Researcher: The target is an MmcQ/YjbR family DNA-binding protein from Rhodobacterales: MQPMMVQMLFMSEEVASPAAAGNGFAEPLDRGATPPQSWPMDRSTVSRLCAALPGALLDHPWDEGHDAWKIGGKIFALVGASGHGVTVKCPDVETAALLIETGRAERAPYMHRSWVLLPFGPDLAEDEAEHRITVSYRLIREALPRRIRETL

The starting minibinder is: MTKKEIFDEVADEAIKDPSIREAVLAITREQFEKIRDYYIEKVKNGEELALDDTLDFQLENFPKPSKKISQFQIGVLKIFQDNPEYQEKIREQ

A model of the two together, with the target as the first chain:
């Protein structure tokens, strides 16, 4: 057994400063992009819808392939590097579970169980996506501290 | 086995992914320890581990958002979510 291997990384640093030479976390792109004109939703449509929401800002918190749409510094919509779909918060875990159970959404990777991934495809209409993005935006905005919310 | 030693095992699993190992090499010991203590406290209190809460912690506790901090936290989060026994071990200590 090799316990505490990660601690060994820090033990060697007392003598010399390491060069700042890390590569960013790189997700393998599984070319999930498809012809966008045949489907109602894609990354660019998410961008248009999110940019219209008051105070919404785009960030790339991991790399250039992940679009994180934020209000008050918090994510309300995320498009991953693959462009497979848009991740949004639901009002509660029961709503998220129902969407997943009925095949209308997928489990959002790593997020709380109240989040879902809405996969892009022929069955995700723009008005449905807009509704779910707007709900997510409002949920996140309403949870912000009043001081931050009032500056938006 | 202490809670910190259990976390170190989780981190050891996460850095088997080379991209997560590179992320750990790019953060400071202080940053590593803050992330460790955050996870230990959440697990100890029975709170659900999730990326959105983790990013909120980052926003509140690090002066500059860092892709390397986020990458390490995602790597650790995945190990805890895929292997819930680590959470149980922390709660038993």

Where do they meet?

Modeller: All structures and binding outcomes here are computed, not measured. The binder's first three helices meet a hydrophobic target stretch containing Met5, Val6, Leu9 and Phe10. Helices 4 and 5 cover target Phe25, Trp62 and the loop from Tyr110 to Arg113. Each candidate edits the incumbent, the best binder so far, and is compared with it.

Researcher: What does p.Asp8Leu/p.Lys78Glu do?

Modeller: It is predicted to bind far more weakly, with no reliable pose. In helix 1, leucine cannot keep Asp8's hydrogen bond to target Gln7. In helix 5, glutamate reverses the charge of a lysine lying against target Tyr110. Either could be responsible.

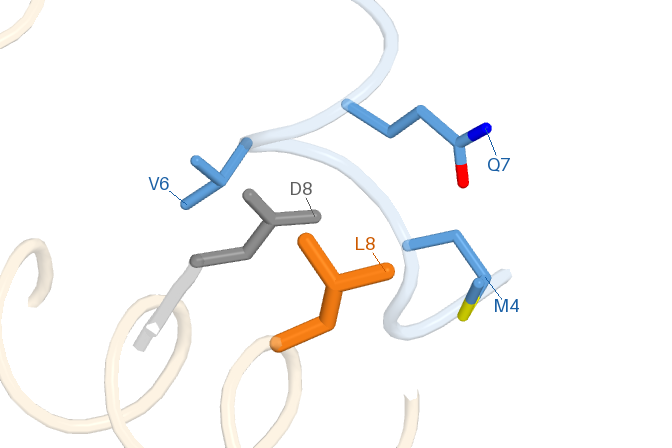
Binder p.Asp8Leu near target Val6 and Gln7, with the old side chain gray, the new orange and target residues blue. Throughout, dashed lines are the polar contacts of just the one model drawn; a bond that most other predictions lack is treated as absent in the text.

Researcher: And p.Leu59Asp?

Modeller: Binding is much less likely, by the model. Leu59 in helix 4 rests on target Gly73, while the variant cannot be placed confidently. Burying a carboxylate against that backbone is probably costly.

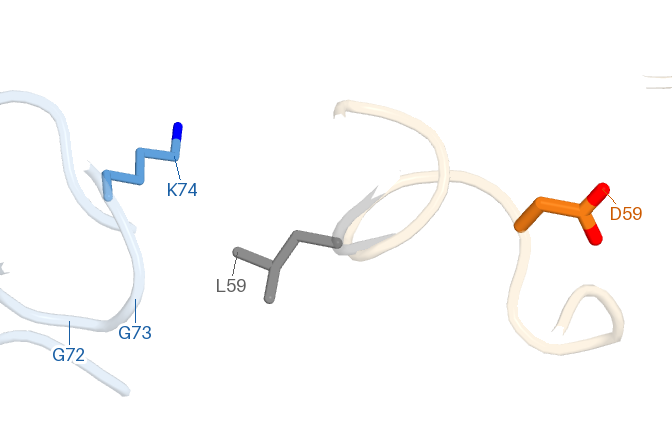
Binder p.Leu59Asp, overlaid on the earlier pose, beside target Gly73 and Lys74.

Researcher: What about p.Arg21Ile?

Modeller: It comes out ahead in the prediction and becomes the incumbent. Arg21 in helix 2 only grazes target Met5, and isoleucine has no consistent partner, so the benefit may be indirect. The pose shifts, adding packing of binder Val24 on target Phe10 and binder Leu59 on target Lys74.

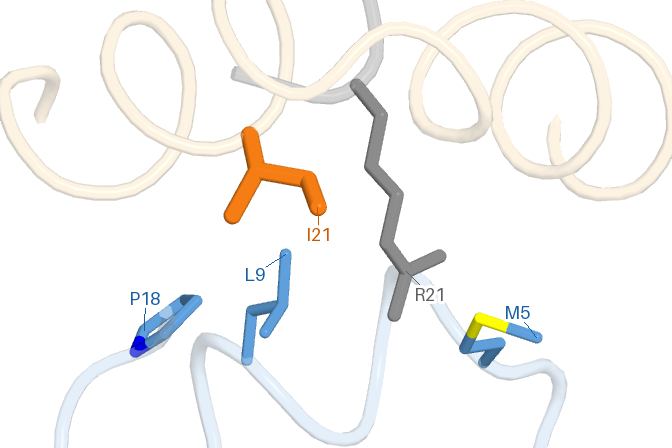
Binder p.Arg21Ile with target Met5, Leu9 and Pro18.

Researcher: How does p.Asp12Lys/p.Ile74Leu fare?

Modeller: It is expected to be a stronger binder, and both edits carry forward. In helix 1, Asp12's hydrogen bonds to the backbone of target Met5 and Val6 give way to Lys12 packing against target Leu9, plausibly through its long hydrocarbon stem. In helix 5, Leu74 keeps isoleucine's contact with target Trp62 and adds Phe25. The pose shifts too, and this pair alone cannot apportion credit.

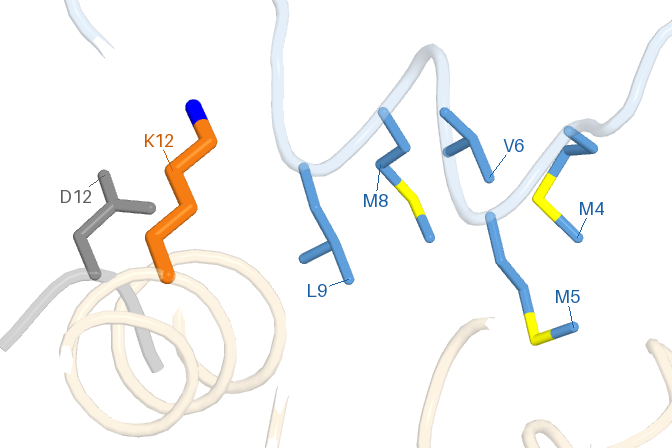
Binder p.Asp12Lys with target Met5, Val6 and Leu9.

Researcher: And p.Leu74Tyr?

Modeller: That is predicted to destabilize the complex greatly. Tyrosine still touches target Trp62 but loses Phe25, and binder Leu55 also leaves Trp62. The larger, polar ring probably fits poorly between these aromatics.

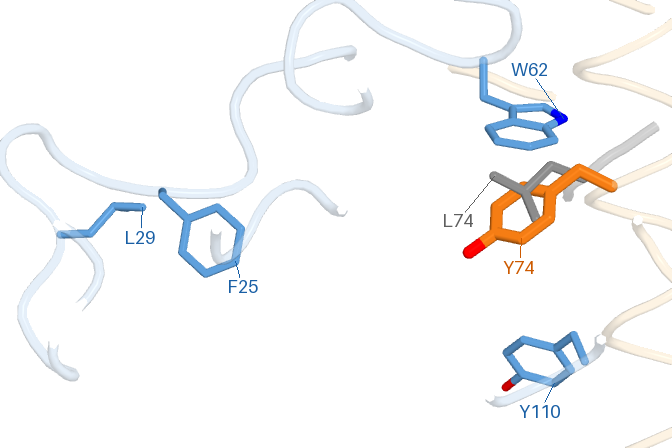
Binder p.Leu74Tyr among target Phe25, Trp62 and Tyr110.

Researcher: What happens with p.Lys12Ile/p.Lys78Glu?

Modeller: It falls far behind in the prediction. The two lysines lie against target Leu9 and Tyr110 respectively, and no dependable pose emerges without them. Glu78 appearing again is suggestive, but the shorter, branched Ile12 could also matter.

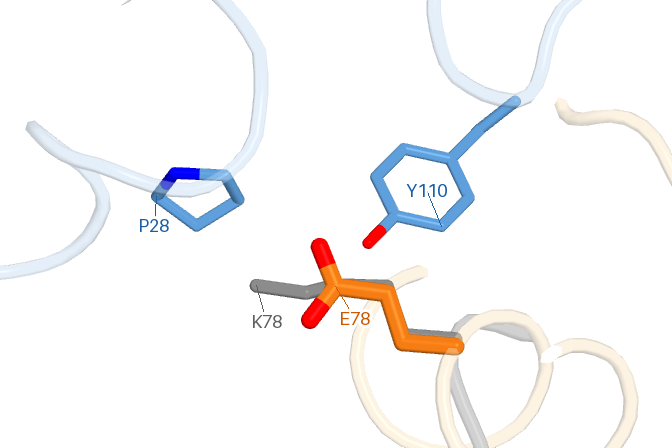
Binder p.Lys78Glu, overlaid on the earlier pose, near target Pro28 and Tyr110.

Researcher: And p.Gln71Tyr?

Modeller: Much weaker binding is predicted. Gln71 in helix 5 touches target Phe25 and Trp62 and hydrogen-bonds to the Trp62 backbone. Tyrosine retains only the Trp62 packing, suggesting that a bulky ring cannot substitute for the flexible amide.

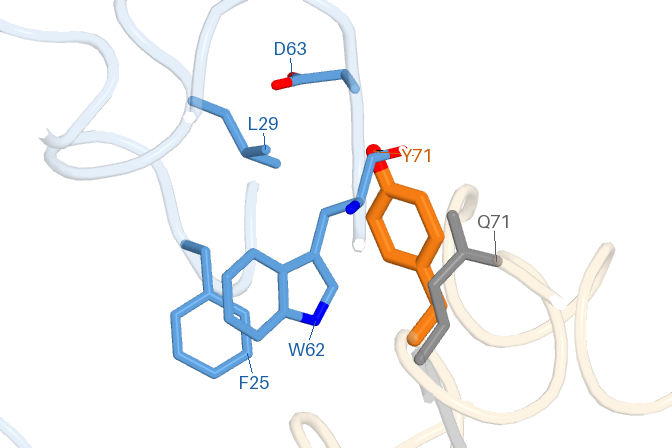
Binder p.Gln71Tyr beside target Phe25 and Trp62.

Researcher: What about p.Ile15Val/p.Lys78Asp?

Modeller: This candidate is far less likely to bind, by the model, and its placement is uncertain. Valine shortens a helix 1 side chain that covers target Leu9 and Phe10, while aspartate again replaces the lysine at target Tyr110 with an acid. Their effects cannot be separated.

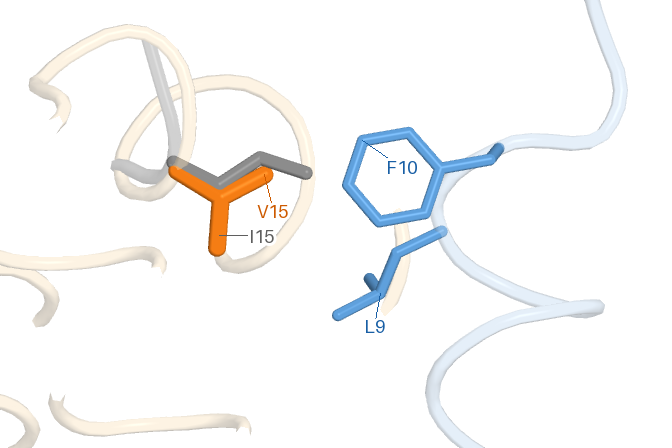
Binder p.Ile15Val, overlaid on the earlier pose, with target Leu9 and Phe10.

Researcher: How does p.Ile27Ala do?

Modeller: It is expected to be a much weaker binder. Neither residue at this loop position consistently touches the target, yet the pose shifts and binder Ser70 leaves target Pro61. Direct contacts explain little; isoleucine may support the binder's own fold.

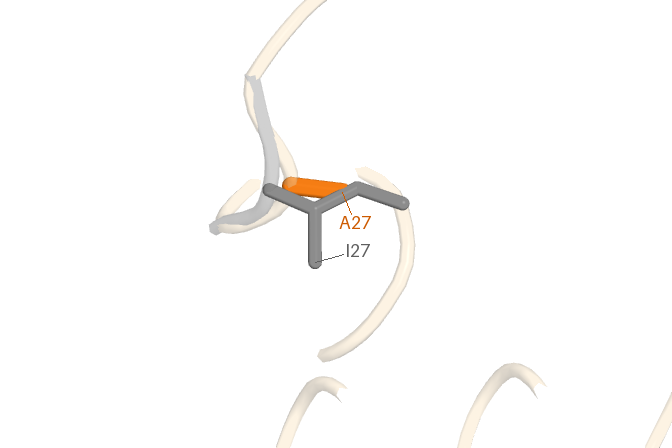
Binder p.Ile27Ala, with the old binder overlaid on the new pose and no target residue close enough to draw.

Researcher: And p.Lys12Ser/p.Leu74Ile?

Modeller: It comes out behind in the prediction. Ser12 trades packing on target Leu9 for hydrogen bonds to the backbone of target Gln2 and Val6, while Ile74 still touches both aromatics. The pose moves and binder Phe32 loses target Met5, but neither edit can be singled out.

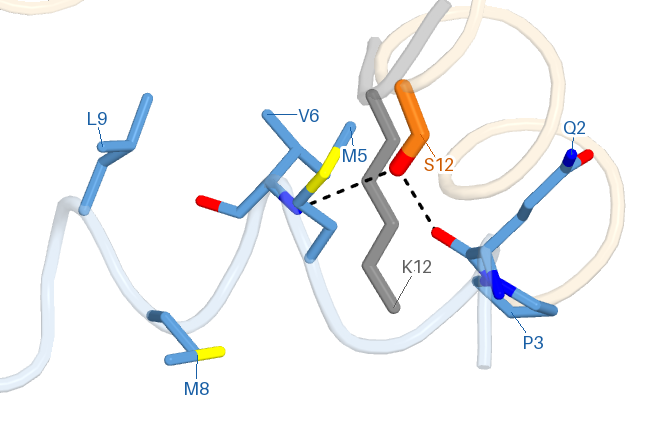
Binder p.Lys12Ser with target Gln2, Val6 and Leu9.

Researcher: What does p.Pro18Ala do?

Modeller: Predicted binding is essentially unchanged, so the incumbent stays. Binder Pro18 in helix 2 rests against the target's own Pro18, whereas alanine only brushes that loop. Binder Ser19 loses target Phe25, and binder Lys67 loses its hydrogen bond to target His60, apparently at little net cost.

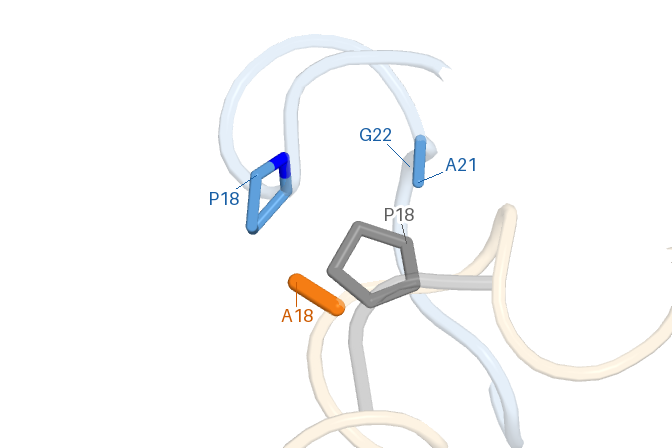
Binder p.Pro18Ala near target Pro18, Ala21 and Gly22.

Researcher: And p.Gln71Leu?

Modeller: It is predicted to bind more weakly. Like tyrosine, leucine keeps the packing against target Trp62 but gives up the backbone hydrogen bond and the Phe25 contact. Hydrophobicity alone seems insufficient here.

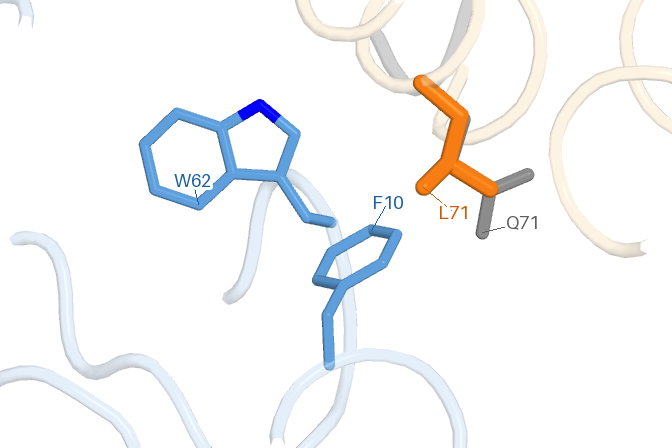
Binder p.Gln71Leu near target Phe10 and Trp62, with the old binder overlaid on the new pose.

Researcher: What about p.Asp82Met?

Modeller: The edit is predicted to destabilize the complex. Asp82 in helix 5 only skims target Tyr110, and methionine finds no lasting partner. Neighbouring binder Gln81 loses its hydrogen bond to the Tyr110 backbone, which may explain the cost.

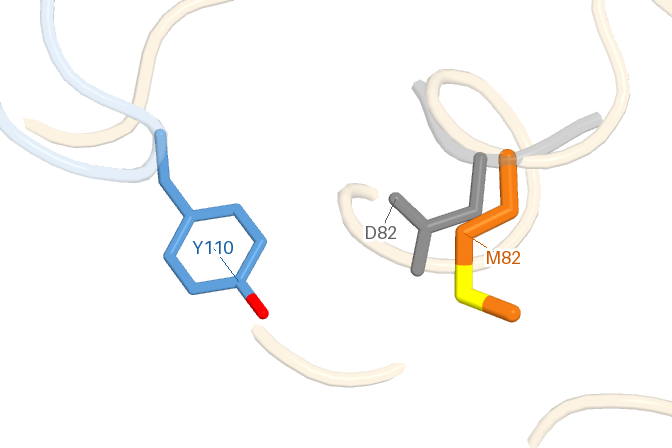
Binder p.Asp82Met beside target Tyr110.

Researcher: How does p.Leu51Phe/p.Leu74Gln fare?

Modeller: By the model, it is much less likely to bind, and no convincing pose results. Leu51 in helix 4 nestles among target Leu29, Trp62, Tyr110 and Met111, where phenylalanine may be too large. Gln74 meanwhile puts a polar group where leucine meets two aromatic rings.

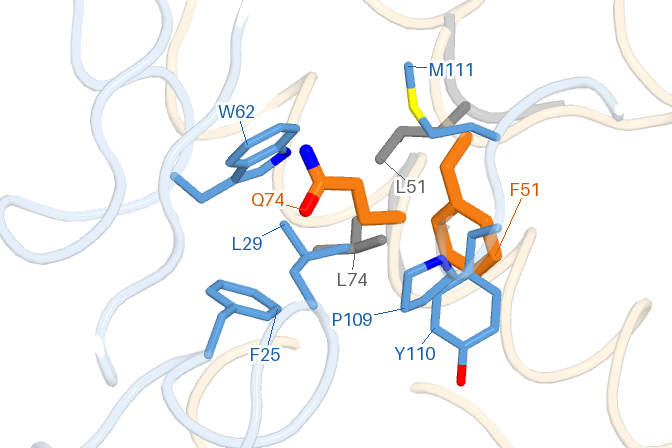
Binder p.Leu51Phe/p.Leu74Gln, overlaid on the earlier pose, among target Phe25, Trp62, Tyr110 and Met111.

Researcher: And p.Ile21Met/p.Leu55Tyr?

Modeller: The prediction puts it far behind. In the incumbent, Ile21 now reaches target Phe10, and Leu55 in helix 4 lies against target Trp62. Tyrosine might crowd that tryptophan, or flexible methionine might pack less well, but there is no trustworthy pose to tell.

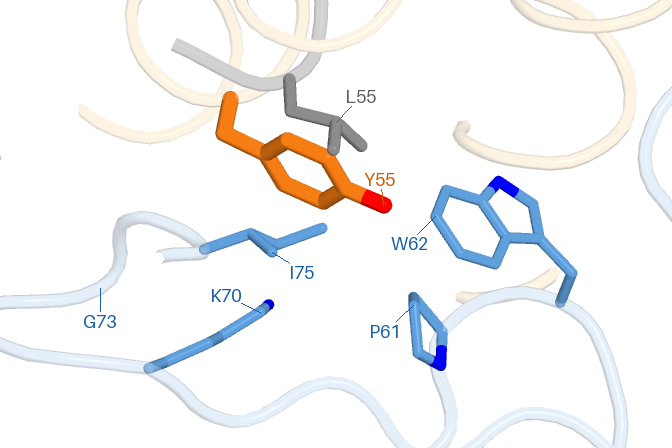
Binder p.Leu55Tyr with target Pro61, Trp62 and Ile75.

Researcher: What happens with p.Ile21Asn/p.Ala50Leu?

Modeller: A far weaker binder is expected, in a different pose. Polar Asn21 loses target Phe10, while Leu50, in the loop before helix 4, keeps alanine's contact with target His112 and adds Met111. Lost hydrophobic packing, added bulk or both could displace the binder.

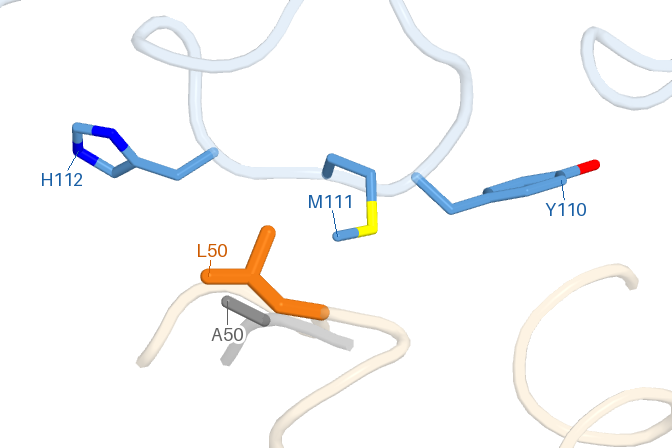
Binder p.Ala50Leu beside target Tyr110, Met111 and His112.

Researcher: And p.Leu74Ile alone?

Modeller: It is predicted to bind more weakly. Both isomers touch target Phe25 and Trp62, so the difference probably lies in shape: leucine branches farther from the backbone and suits helices better. This suggests Leu74 contributes to the earlier paired gain, while Lys12's share remains unknown.

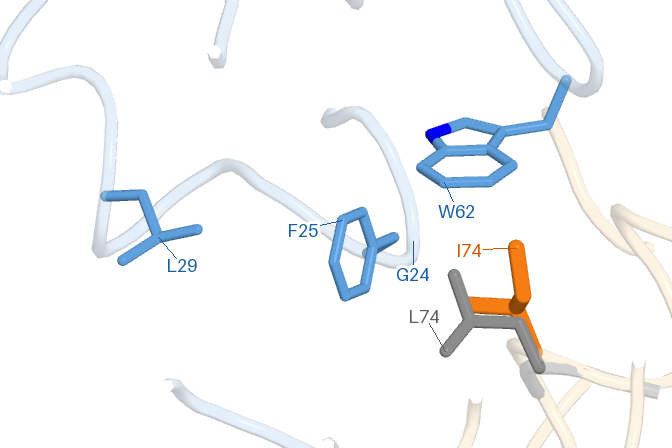
Binder p.Leu74Ile among target Phe25, Leu29 and Trp62.

Researcher: Which candidate is best overall?

Modeller: The one carrying p.Asp12Lys/p.Arg21Ile/p.Ile74Leu, which has a confidently modelled interface and is predicted to bind far more tightly than the start: MTKKEIFDEVAKEAIKDPSIIEAVLAITREQFEKIRDYYIEKVKNGEELALDDTLDFQLENFPKPSKKISQFQLGVLKIFQDNPEYQEKIREQ

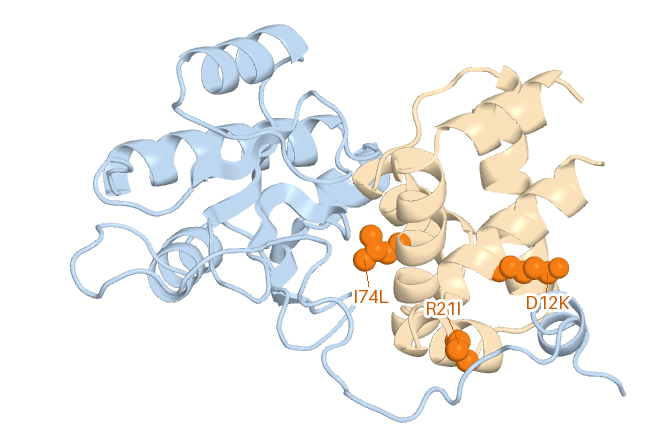
The final complex, with the target pale blue, the binder pale orange and side chains that differ from the start as orange spheres.

Researcher: What does this target want from a binder?

Modeller: The predictions favor leucines at binder positions 51, 55 and 74 around target Trp62, Gln71 hydrogen-bonding to its backbone, and Leu59 over target Gly73. Target Leu9 and Phe10 appear to suit the aliphatic surfaces of binder Lys12, Ile15 and Ile21. The favored design also keeps binder Lys78 and Gln81 against target Tyr110. Its polar links, untested by edits, include binder Glu48 to target Arg113, Asp52 to target His112 and Trp115, and Lys67 to target Glu64.

The predictions disfavor tyrosine at binder positions 71 and 74, leucine at 71, isoleucine at 74, aspartate at 59, methionine at 82 and trimming Ile27. Acids at 78 and aromatics at 51 or 55 also look risky, though that evidence comes only from paired edits.